# Fitting an antibody Fv to a bacterial cyclophilin-like domain

A tryptophan on a strand of the target gave this site its character, offering a broad aromatic ring beside backbone groups available for hydrogen bonding. The target was a bacterial cyclophilin TM1367-like domain-containing protein, and the binder was an antibody Fv. All structures and binding effects here were model predictions, not experimental findings.

Target sequence: MSVREIQIKIKNIIVDAQLNETKTAEAIWQKLPIKSTVKTWGEEIYFSIPVKEELENPVEVVKLGDLGYWPPGEAFCIFFGKTPVSTNSEIKPASAVTIVGKIKGPLDLFKNIFDGEEIIIDKK

Starting Fv: VH: QVQLVQSGAEVKKPGASVKVSCKASGYTFTGHYIHWVRQAPGQGLEWMGWINPNSGDTNYAQKFQGRVTMTRDTSISTAYMELSRLRSDDTAVYYCARWPFRPPLSSGYYLDYWGQGTLVTVSS VL: DIQMTQSPSSLSASVGDRVTITCRASQSIRRAVNWYQQKPGKAPKLLIYAASNLASGVPSRFSGSGSGTDFTLTISSLQPEDFATYYCQQLFGSPGTFGQGTKVEIK

The two are predicted to dock like this:
Amino acid sequence: MSVREIQIKIKNIIVDAQLNETKTAEAIWQKLPIKSTVKTWGEEIYFSIPVKEELENPVEVVKLGDLGYWPPGEAFCIFFGKTPVSTNSEIKPASAVTIVGKIKGPLDLFKNIFDGEEIIIDKK
Amino acid sequence: QVQLVQSGAEVKKPGASVKVSCKASGYTFTGHYIHWVRQAPGQGLEWMGWINPNSGDTNYAQKFQGRVTMTRDTSISTAYMELSRLRSDDTAVYYCARWPFRPPLSSGYYLDYWGQGTLVTVSS
Amino acid sequence: DIQMTQSPSSLSASVGDRVTITCRASQSIRRAVNWYQQKPGKAPKLLIYAASNLASGVPSRFSGSGSGTDFTLTISSLQPEDFATYYCQQLFGSPGTFGQGTKVEIK
């Protein structure tokens, strides 16, 4: 299986990322390029994508730089720090997510992104 | 119609415990976090913690860690806050408030419905 | 913990006045600020969420602005029913924290 490298573009920021081999990540890959409008939730960015999948190996705790799929919003998630429901030691999504990949670049670039900004995800 | 109805006022002696209830109606109880906030007489609002009614997970303010326990009973849609080893400076109105943490359309950064408050008086 | 510093602690104003209340966060919270109104003996009521969005049923004389660390609640023309205490709050981080409040009194 070839490595599924993607670029995430927001305003003047371009960040490399990698999708994993989950069924959900494959569904996302087949829909690229994806253009959407971001929402923020603490140090998480999420946005709707044209992918409808059920949870796959669900997790309720994520790691810095994880990419998630969140079924309630049909949303692609970027975790770059603590969310409003996180604890001192754990980064927590609003509810269970499928991990679909990880960011391959600096996470600090996401800290100045606001609701309503356009985002594009595409194959590298 | 979303409602949060709290138990009645209580008078306690120092060293005792108090358990305040918050009965939810008009929405799916397990779908939203419950926050507890208190207000001493003539003072501002002080966040105490939250509970996820679905999982039972909690997060407490450091000030109350070790004295507060937040629980719920999903069969009667009721959240509870218990504060132990009461002191006179625990005299306050205690509020429960709903956090709509599953908002596919919004960031969910606010407390939209509040209980009526429960006065707890701690006196010798 | 993210501290919210609210100013002023109290003010007196006349009906019809423009009232401005400020709130400063100890670190950037982007636009994750809520404003609440509390009248004596009542629970707080949500006015503004995400810095600038009016909650349902809130009169248009209320507005919010700001991003990053500095936020403002404005009442464009003070009405007698606006006599209350106002709180900012962040839920960007955990723990969620409130400003100390601003009491608005009718002169």
């Amino acid at each position: 299986m070839s490595v599924r490298e993607i670029q995430i573009k927001i305003k003047n920021i371009i960040v490399d990322a990698q999708l994993n081999e989950t069924k959900t990540a494959e569904a996302i890959w087949q829909k690229l390029p994806i253009k959407s409008t971001v929402k923020t939730w603490g140090e998480e960015i999420y946005f709707s994508i044209p992918v409808k999948e059920e949870l796959e190996n669900p997790v309720e705790v994520v790691k810095l730089g994880d990419l998630g799929y969140w079924p309630p919003g049909e949303a692609f998630c970027i975790f770059f720090g603590k969310t409003p429901v996180s604890t001192n030691s754990e980064i927590k999504p609003a509810s269970a997510v499928t991990i679909v990949g990880k960011i391959k670049g600096p996470l600090d670039l996401f800290k100045n992104i606001f609701d309503g900004e356009e985002i594009i995800i595409d194959k590298k | 119609q979303v409602q949060l109805v709290q138990s009645g006022a209580e008078v306690k002696k120092p060293g005792a415990s108090v358990k305040v209830s918050c009965k939810a109606s008009g929405y799916t109880f397990t779908g939203h976090y419950i926050h507890w906030v208190r207000q001493a007489p003539g003072q501002g609002l002080e966040w105490m913690g939250w509970i996820n009614p679905n999982s039972g997970d909690t997060n407490y303010a450091q000030k109350f860690q070790g004295r507060v326990t937040m629980t719920r009973d999903t069969s009667i849609s009721t959240a509870y806050m218990e504060l132990s080893r009461l002191r006179s400076d625990d005299t306050a109105v205690y509020y429960c408030a709903r956090w709509p943490f599953r908002p596919p359309l919004s960031s969910g950064y606010y407390l939209d419905y509040w209980g009526q408050g429960t006065l707890v008086t701690v006196s010798s | 913990d993210i501290q919210m510093t609210q100013s002023p602690s109290s003010l007196s104003a006349s009906v019809g006045d423009r009232v401005t209340i400020t709130c400063r966060a100890s670190q950037s919270i982007r636009r994750a600020v809520n404003w609440y109104q509390q009248k004596p003996g009542k629970a707080p009521k949500l006015l503004i969420y995400a810095a600038s969005n009016l909650a349902s049923g809130v009169p248009s004389r209320f507005s919010g602005s700001g991003s990053g660390t500095d936020f403002t609640l404005t009442i464009s023309s003070l009405q007698p029913e606006d006599f209350a205490t106002y709180y900012c709050q962040q839920l960007f981080g955990s723990p969620g924290t409130f400003g100390q409040g601003t009491k608005v009194e009718i002169k």

Numbering runs sequentially along each chain. Binder residues are marked VH or VL, and the others belong to the target.

The tryptophan, W41, initially lay against VH W99 and VH Y109. VH Y33 and VH W50 covered target V85, while VL R30 and VL R31 met target F114. Each design was compared with its parent sequence, the best found up to that point.

## CDR-H3 and the surrounding loops

Design 1 changed R to N at position 102 of VH, which was expected to strengthen the complex. Neither side chain touched the target consistently, but neighboring VH P103 gained packing against target W70. The benefit may have come indirectly, through the shape or charge of CDR-H3. This became the parent sequence.

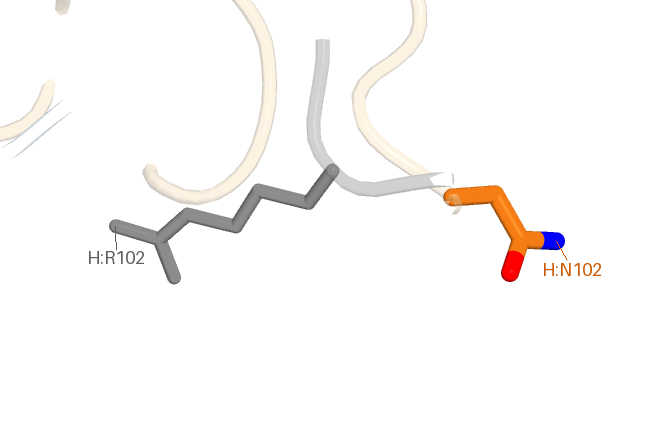
VH R to N at position 102, old side chain gray and new orange, with no target residue (blue in other close-ups) near enough to draw. In every panel, a dashed line is a polar contact in that particular model; the text counts only contacts that most of the models share.

Design 2 changed Y to D at position 33 of VH and G to P at position 93 of VL. The predicted binding call was a loss. In CDR-H1, the tyrosine had packed against target V85 and hydrogen-bonded to the A94 backbone, whereas aspartate only grazed V85. The CDR-L3 proline lost glycine's faint touch on P84, and the pose shifted. A small charged group seemed a poor cover for valine, though either change could have been responsible.

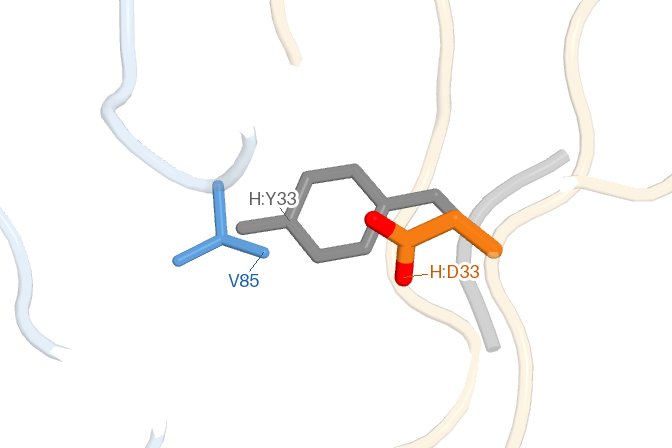
VH Y to D at position 33, near target V85.

Design 3 changed R to L at position 31 of VL, a predicted step backward in binding. This CDR-L1 arginine had rested on target F114, while leucine merely brushed D115. VH P103 also lost a backbone hydrogen bond to K39. Leucine may have been too short to reach the ring.

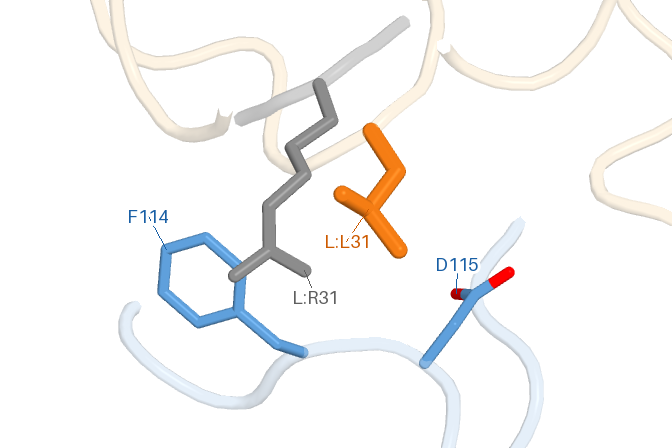
VL R to L at position 31, with target F114 and D115.

## The W41 strand and the loop at K92

Design 4 changed Y to F at position 109 of VH and F to M at position 92 of VL. The pair was expected to weaken the complex greatly, and no reliable pose emerged. The CDR-H3 tyrosine had packed on target T40 and W41 and hydrogen-bonded to the backbone from T40 through G42, while the CDR-L3 phenylalanine had covered G42. Losing the tyrosine hydroxyl was a plausible cause, though not an isolated one.

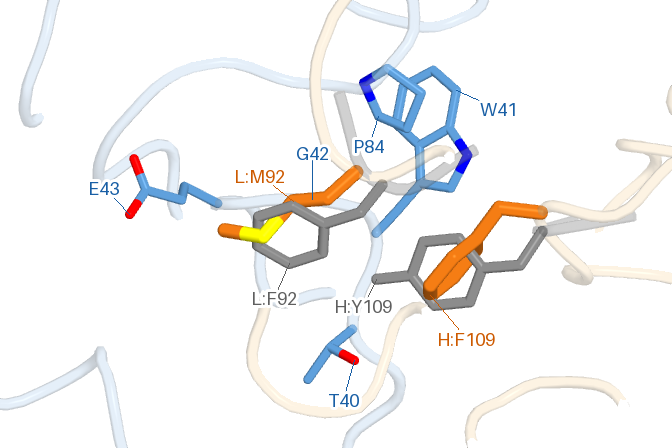
VH Y to F at position 109 and VL F to M at position 92, near target T40, W41, G42 and E43.

Design 5 changed D to E at position 57 of VH, and the predicted binding call was essentially no change. In CDR-H2, the longer acid kept the salt bridge to target K92 and escaped the like charge of E60, but VH P103 lost its backbone bond to K39. These effects may have canceled, and the parent sequence stayed.

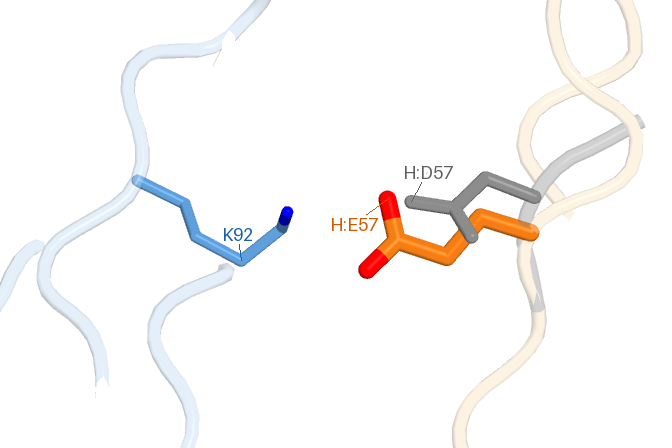
VH D to E at position 57, beside target K92.

Design 6 changed Y to F at position 109 of VH and R to Y at position 30 of VL. For predicted binding, this was a long step backward, with no dependable placement of the Fv. The arginine had packed on target T40 and F114 and hydrogen-bonded to the backbone at G42, F110, K111 and I113. Tyrosine could hardly reproduce that spread of donors, but the missing hydroxyl at VH 109 was an equally possible cause.

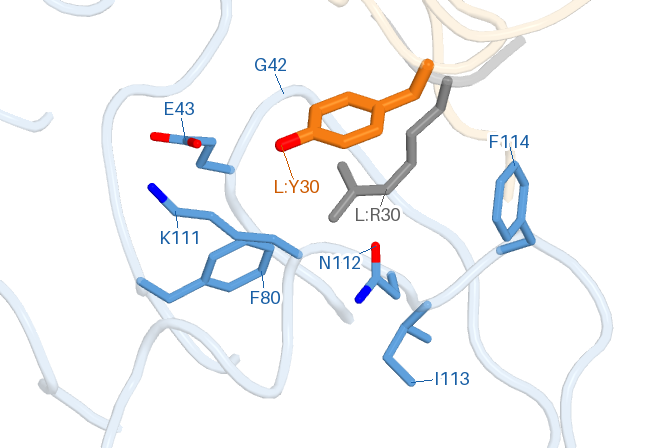
VL R to Y at position 30, overlaid on the earlier pose near target G42, K111, I113 and F114.

Design 7 changed Y to E at position 109 of VH and F to L at position 92 of VL, which was expected to weaken the complex severely. Again the pose was unresolved. Glutamate offered neither a ring for target W41 nor a side-chain donor for backbone carbonyls, and leucine removed the flat face over G42. Every replacement of VH Y109 had fared badly, though always alongside another change.

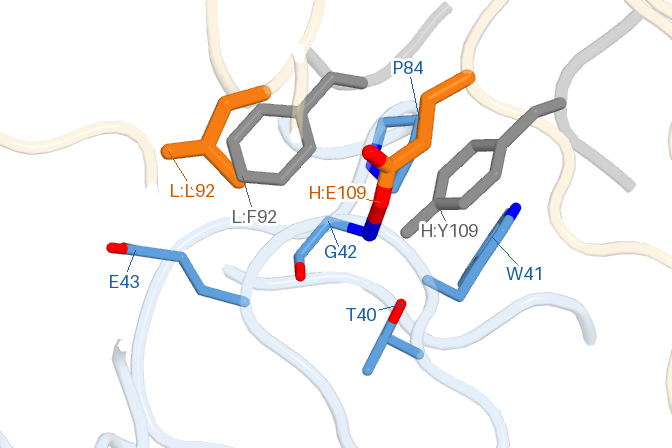
VH Y to E at position 109 and VL F to L at position 92, near target T40, W41, G42 and E43.

## CDR-H3 against W41 and A94

Design 8 changed W to F at position 99 and F to V at position 101, both in VH. The predicted binding call was a gain. VH F99 kept the packing on target W41 but gave up P84 and V85, while VH V101 met W41 and A94 as its predecessor had. VL R30 lost its bond to the I113 backbone. Contacts alone did not explain the gain, although smaller side chains may have let the loop settle better. Both changes entered the parent sequence.

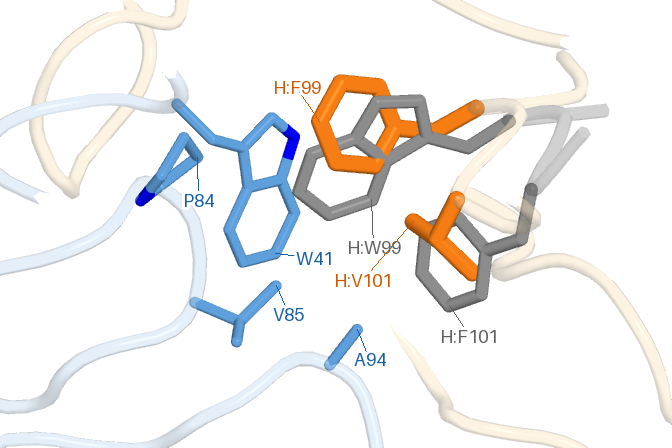
VH W to F at position 99 and F to V at position 101, with target W41, P84, V85 and A94.

Design 9 changed V to F at position 101 of VH and G to P at position 96 of VL, leaving predicted binding far behind the parent sequence. The restored ring kept target A94 but traded W41 for W70, and VH Y109 lost its packing on P84. VL 96 made no lasting contact as either residue, and a new bond from VL S94 to the S86 backbone evidently did not compensate.

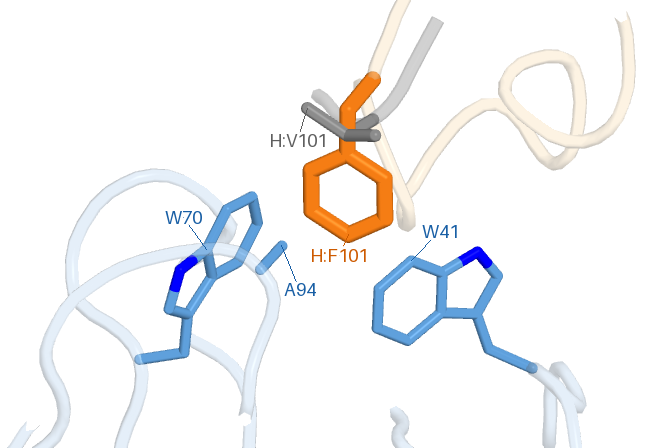
VH V to F at position 101, with target W41, W70 and A94.

Design 10 changed only V to F at position 101 of VH, and this too was expected to weaken the complex greatly. The ring packed on target A94 and S95 and left W41. This isolated the preference for valine, at least with VH F99 present, and suggested that the space suited a compact hydrophobic group.

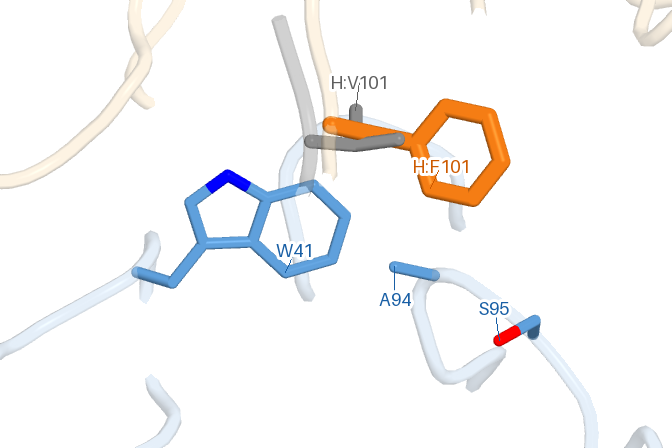
VH V to F at position 101, with target W41, A94 and S95.

## The rim of the site

Design 11 changed G to K at position 31 of VH, and the predicted binding call was a loss. Neither residue at this CDR-H1 position engaged the target steadily, and VL R30 actually regained its bond to the I113 backbone. The contacts left the loss unexplained.

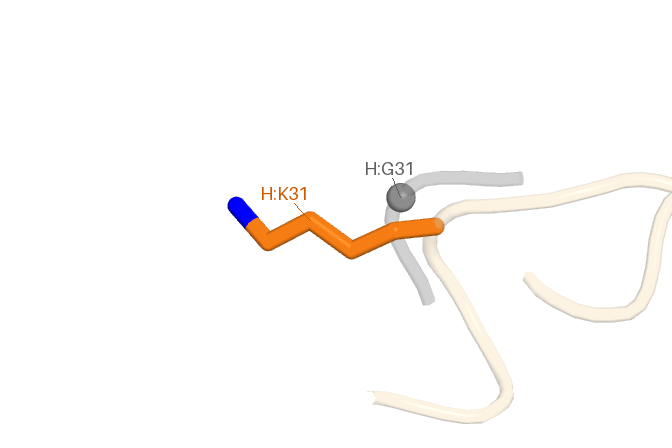
VH G to K at position 31, with no target residue close enough to draw.

Design 12 changed D to E at position 57 of VH, this time a setback in predicted binding. The salt bridge to target K92 survived, but glutamate lay near both E60 and E90. In this background, its extra reach probably added repulsion.

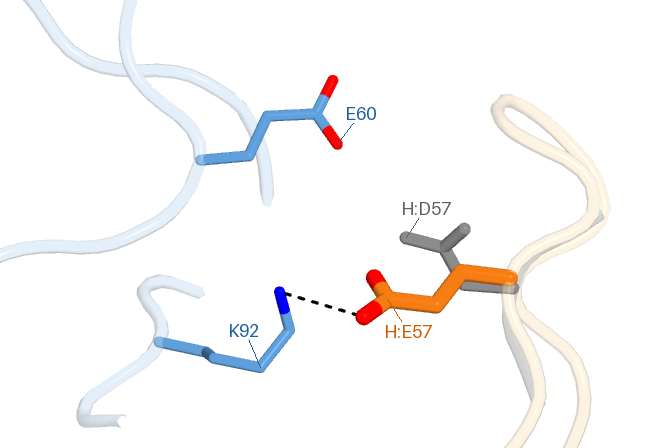
VH D to E at position 57, with target E60 and K92.

Design 13 changed R to L at position 31 of VL, which was expected to leave the complex about as strong, so the parent sequence stayed. The packing on target F114 disappeared, while VL R30 exchanged its backbone bond at G42 for bonds at K111 and I113. That rearrangement may have offset the loss, making VL R31 less important here than in design 3.

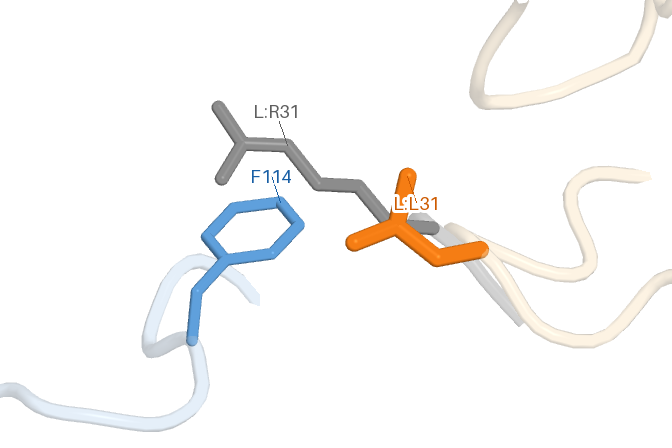
VL R to L at position 31, beside target F114.

## CDR-H3 near K39 and its neighboring loops

Design 14 changed G to K at position 31 and V to F at position 101, both in VH. The predicted binding call was a large loss, and the model could not settle on a pose. The glycine had made no stable contact, but the valine had packed on target W41 and A94. Each change had been unfavorable alone, and pairing them brought no rescue.

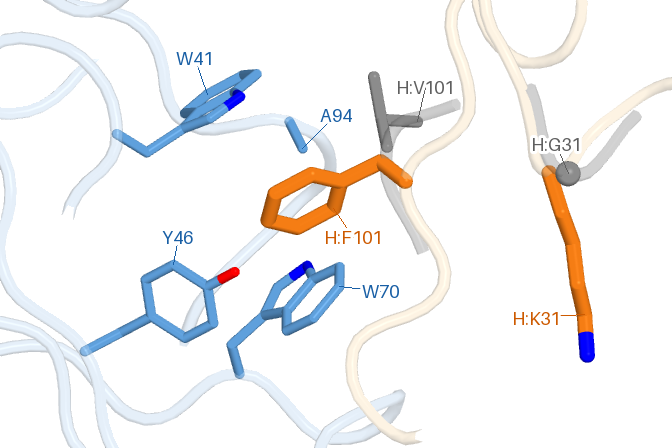
VH V to F at position 101 and G to K at position 31, near target W41, Y46, W70 and A94.

Design 15 changed P to N at position 104 of VH, an improvement in predicted binding. Proline had only skimmed target K39, whereas asparagine packed against it. New packing also joined VH V101 to W70, VH L105 to A94 and VH N59 to T87. Releasing the proline's backbone constraint may have let CDR-H3 seat more closely. This became the parent sequence.

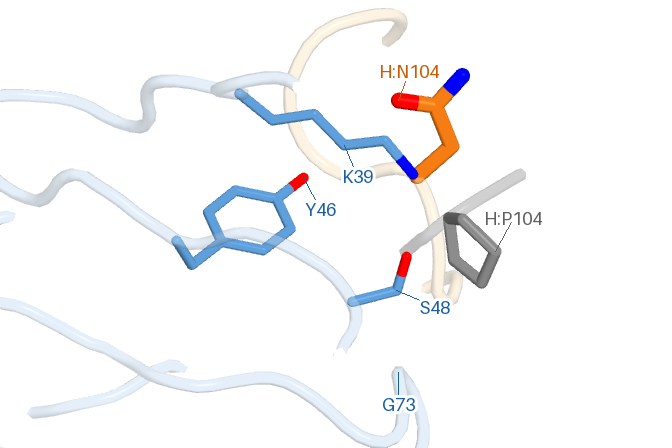
VH P to N at position 104, with target K39, Y46, S48 and G73.

Design 16 changed D to E at position 57 of VH, now expected to weaken the complex greatly. Glutamate packed on target K92 and kept the salt bridge, but again approached both E60 and E90. VL R30 also left T40 and G42 for the backbone of F110 and K111. Glutamate had been neutral only when it avoided the target's acids, which pointed to repulsion as part of the cost.

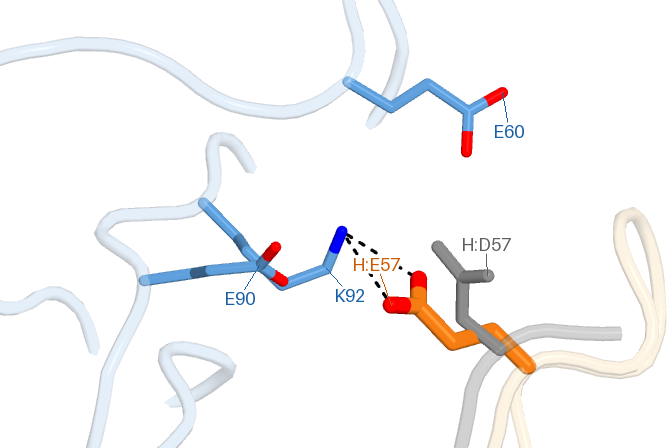
VH D to E at position 57, with target E60, E90 and K92.

## The assembled interface

Design 15 was the best overall, with predicted binding far better than at the start and a moderately confident interface. Its changes all lay in CDR-H3 of VH: W to F at position 99, F to V at 101, R to N at 102 and P to N at 104.

Final Fv: VH: QVQLVQSGAEVKKPGASVKVSCKASGYTFTGHYIHWVRQAPGQGLEWMGWINPNSGDTNYAQKFQGRVTMTRDTSISTAYMELSRLRSDDTAVYYCARFPVNPNLSSGYYLDYWGQGTLVTVSS VL: DIQMTQSPSSLSASVGDRVTITCRASQSIRRAVNWYQQKPGKAPKLLIYAASNLASGVPSRFSGSGSGTDFTLTISSLQPEDFATYYCQQLFGSPGTFGQGTKVEIK

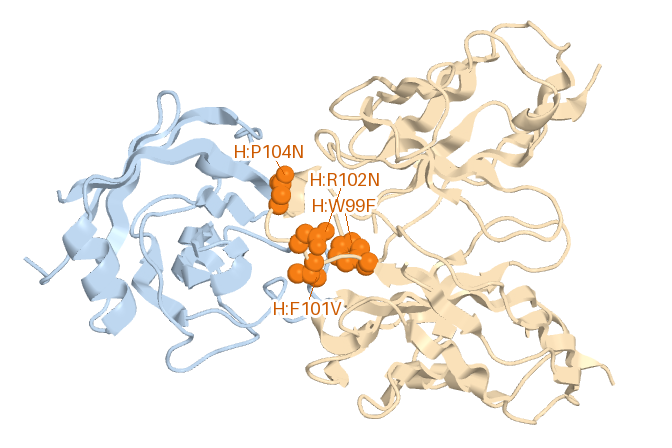
The final complex, with the target pale blue, the binder pale orange and changed side chains as orange spheres.

The predictions favored hydrophobic packing around target W41, flanked by hydrogen bonds to exposed backbone. VH F99 and VH L105 supplied packing, and VH Y109 offered both a ring and a hydroxyl. Compact VH V101 lay against W70, with asparagine preferred at VH 102 and 104. VH S106, never varied, bonded to T40, Y46 and D115.

Around this center, the favored designs kept aromatics at VH 33 and 50 over V85, a ring at VL 92 over G42, and arginine at VL 30 for backbone bonding, though none was tested alone. The short acid VH D57 paired with K92 while staying clear of E90. The predictions argued against glutamate there, phenylalanine at VH 101 alongside VH F99, lysine at VH 31 and, less consistently, leucine at VL 31. They also disfavored every pairing that removed VH Y109.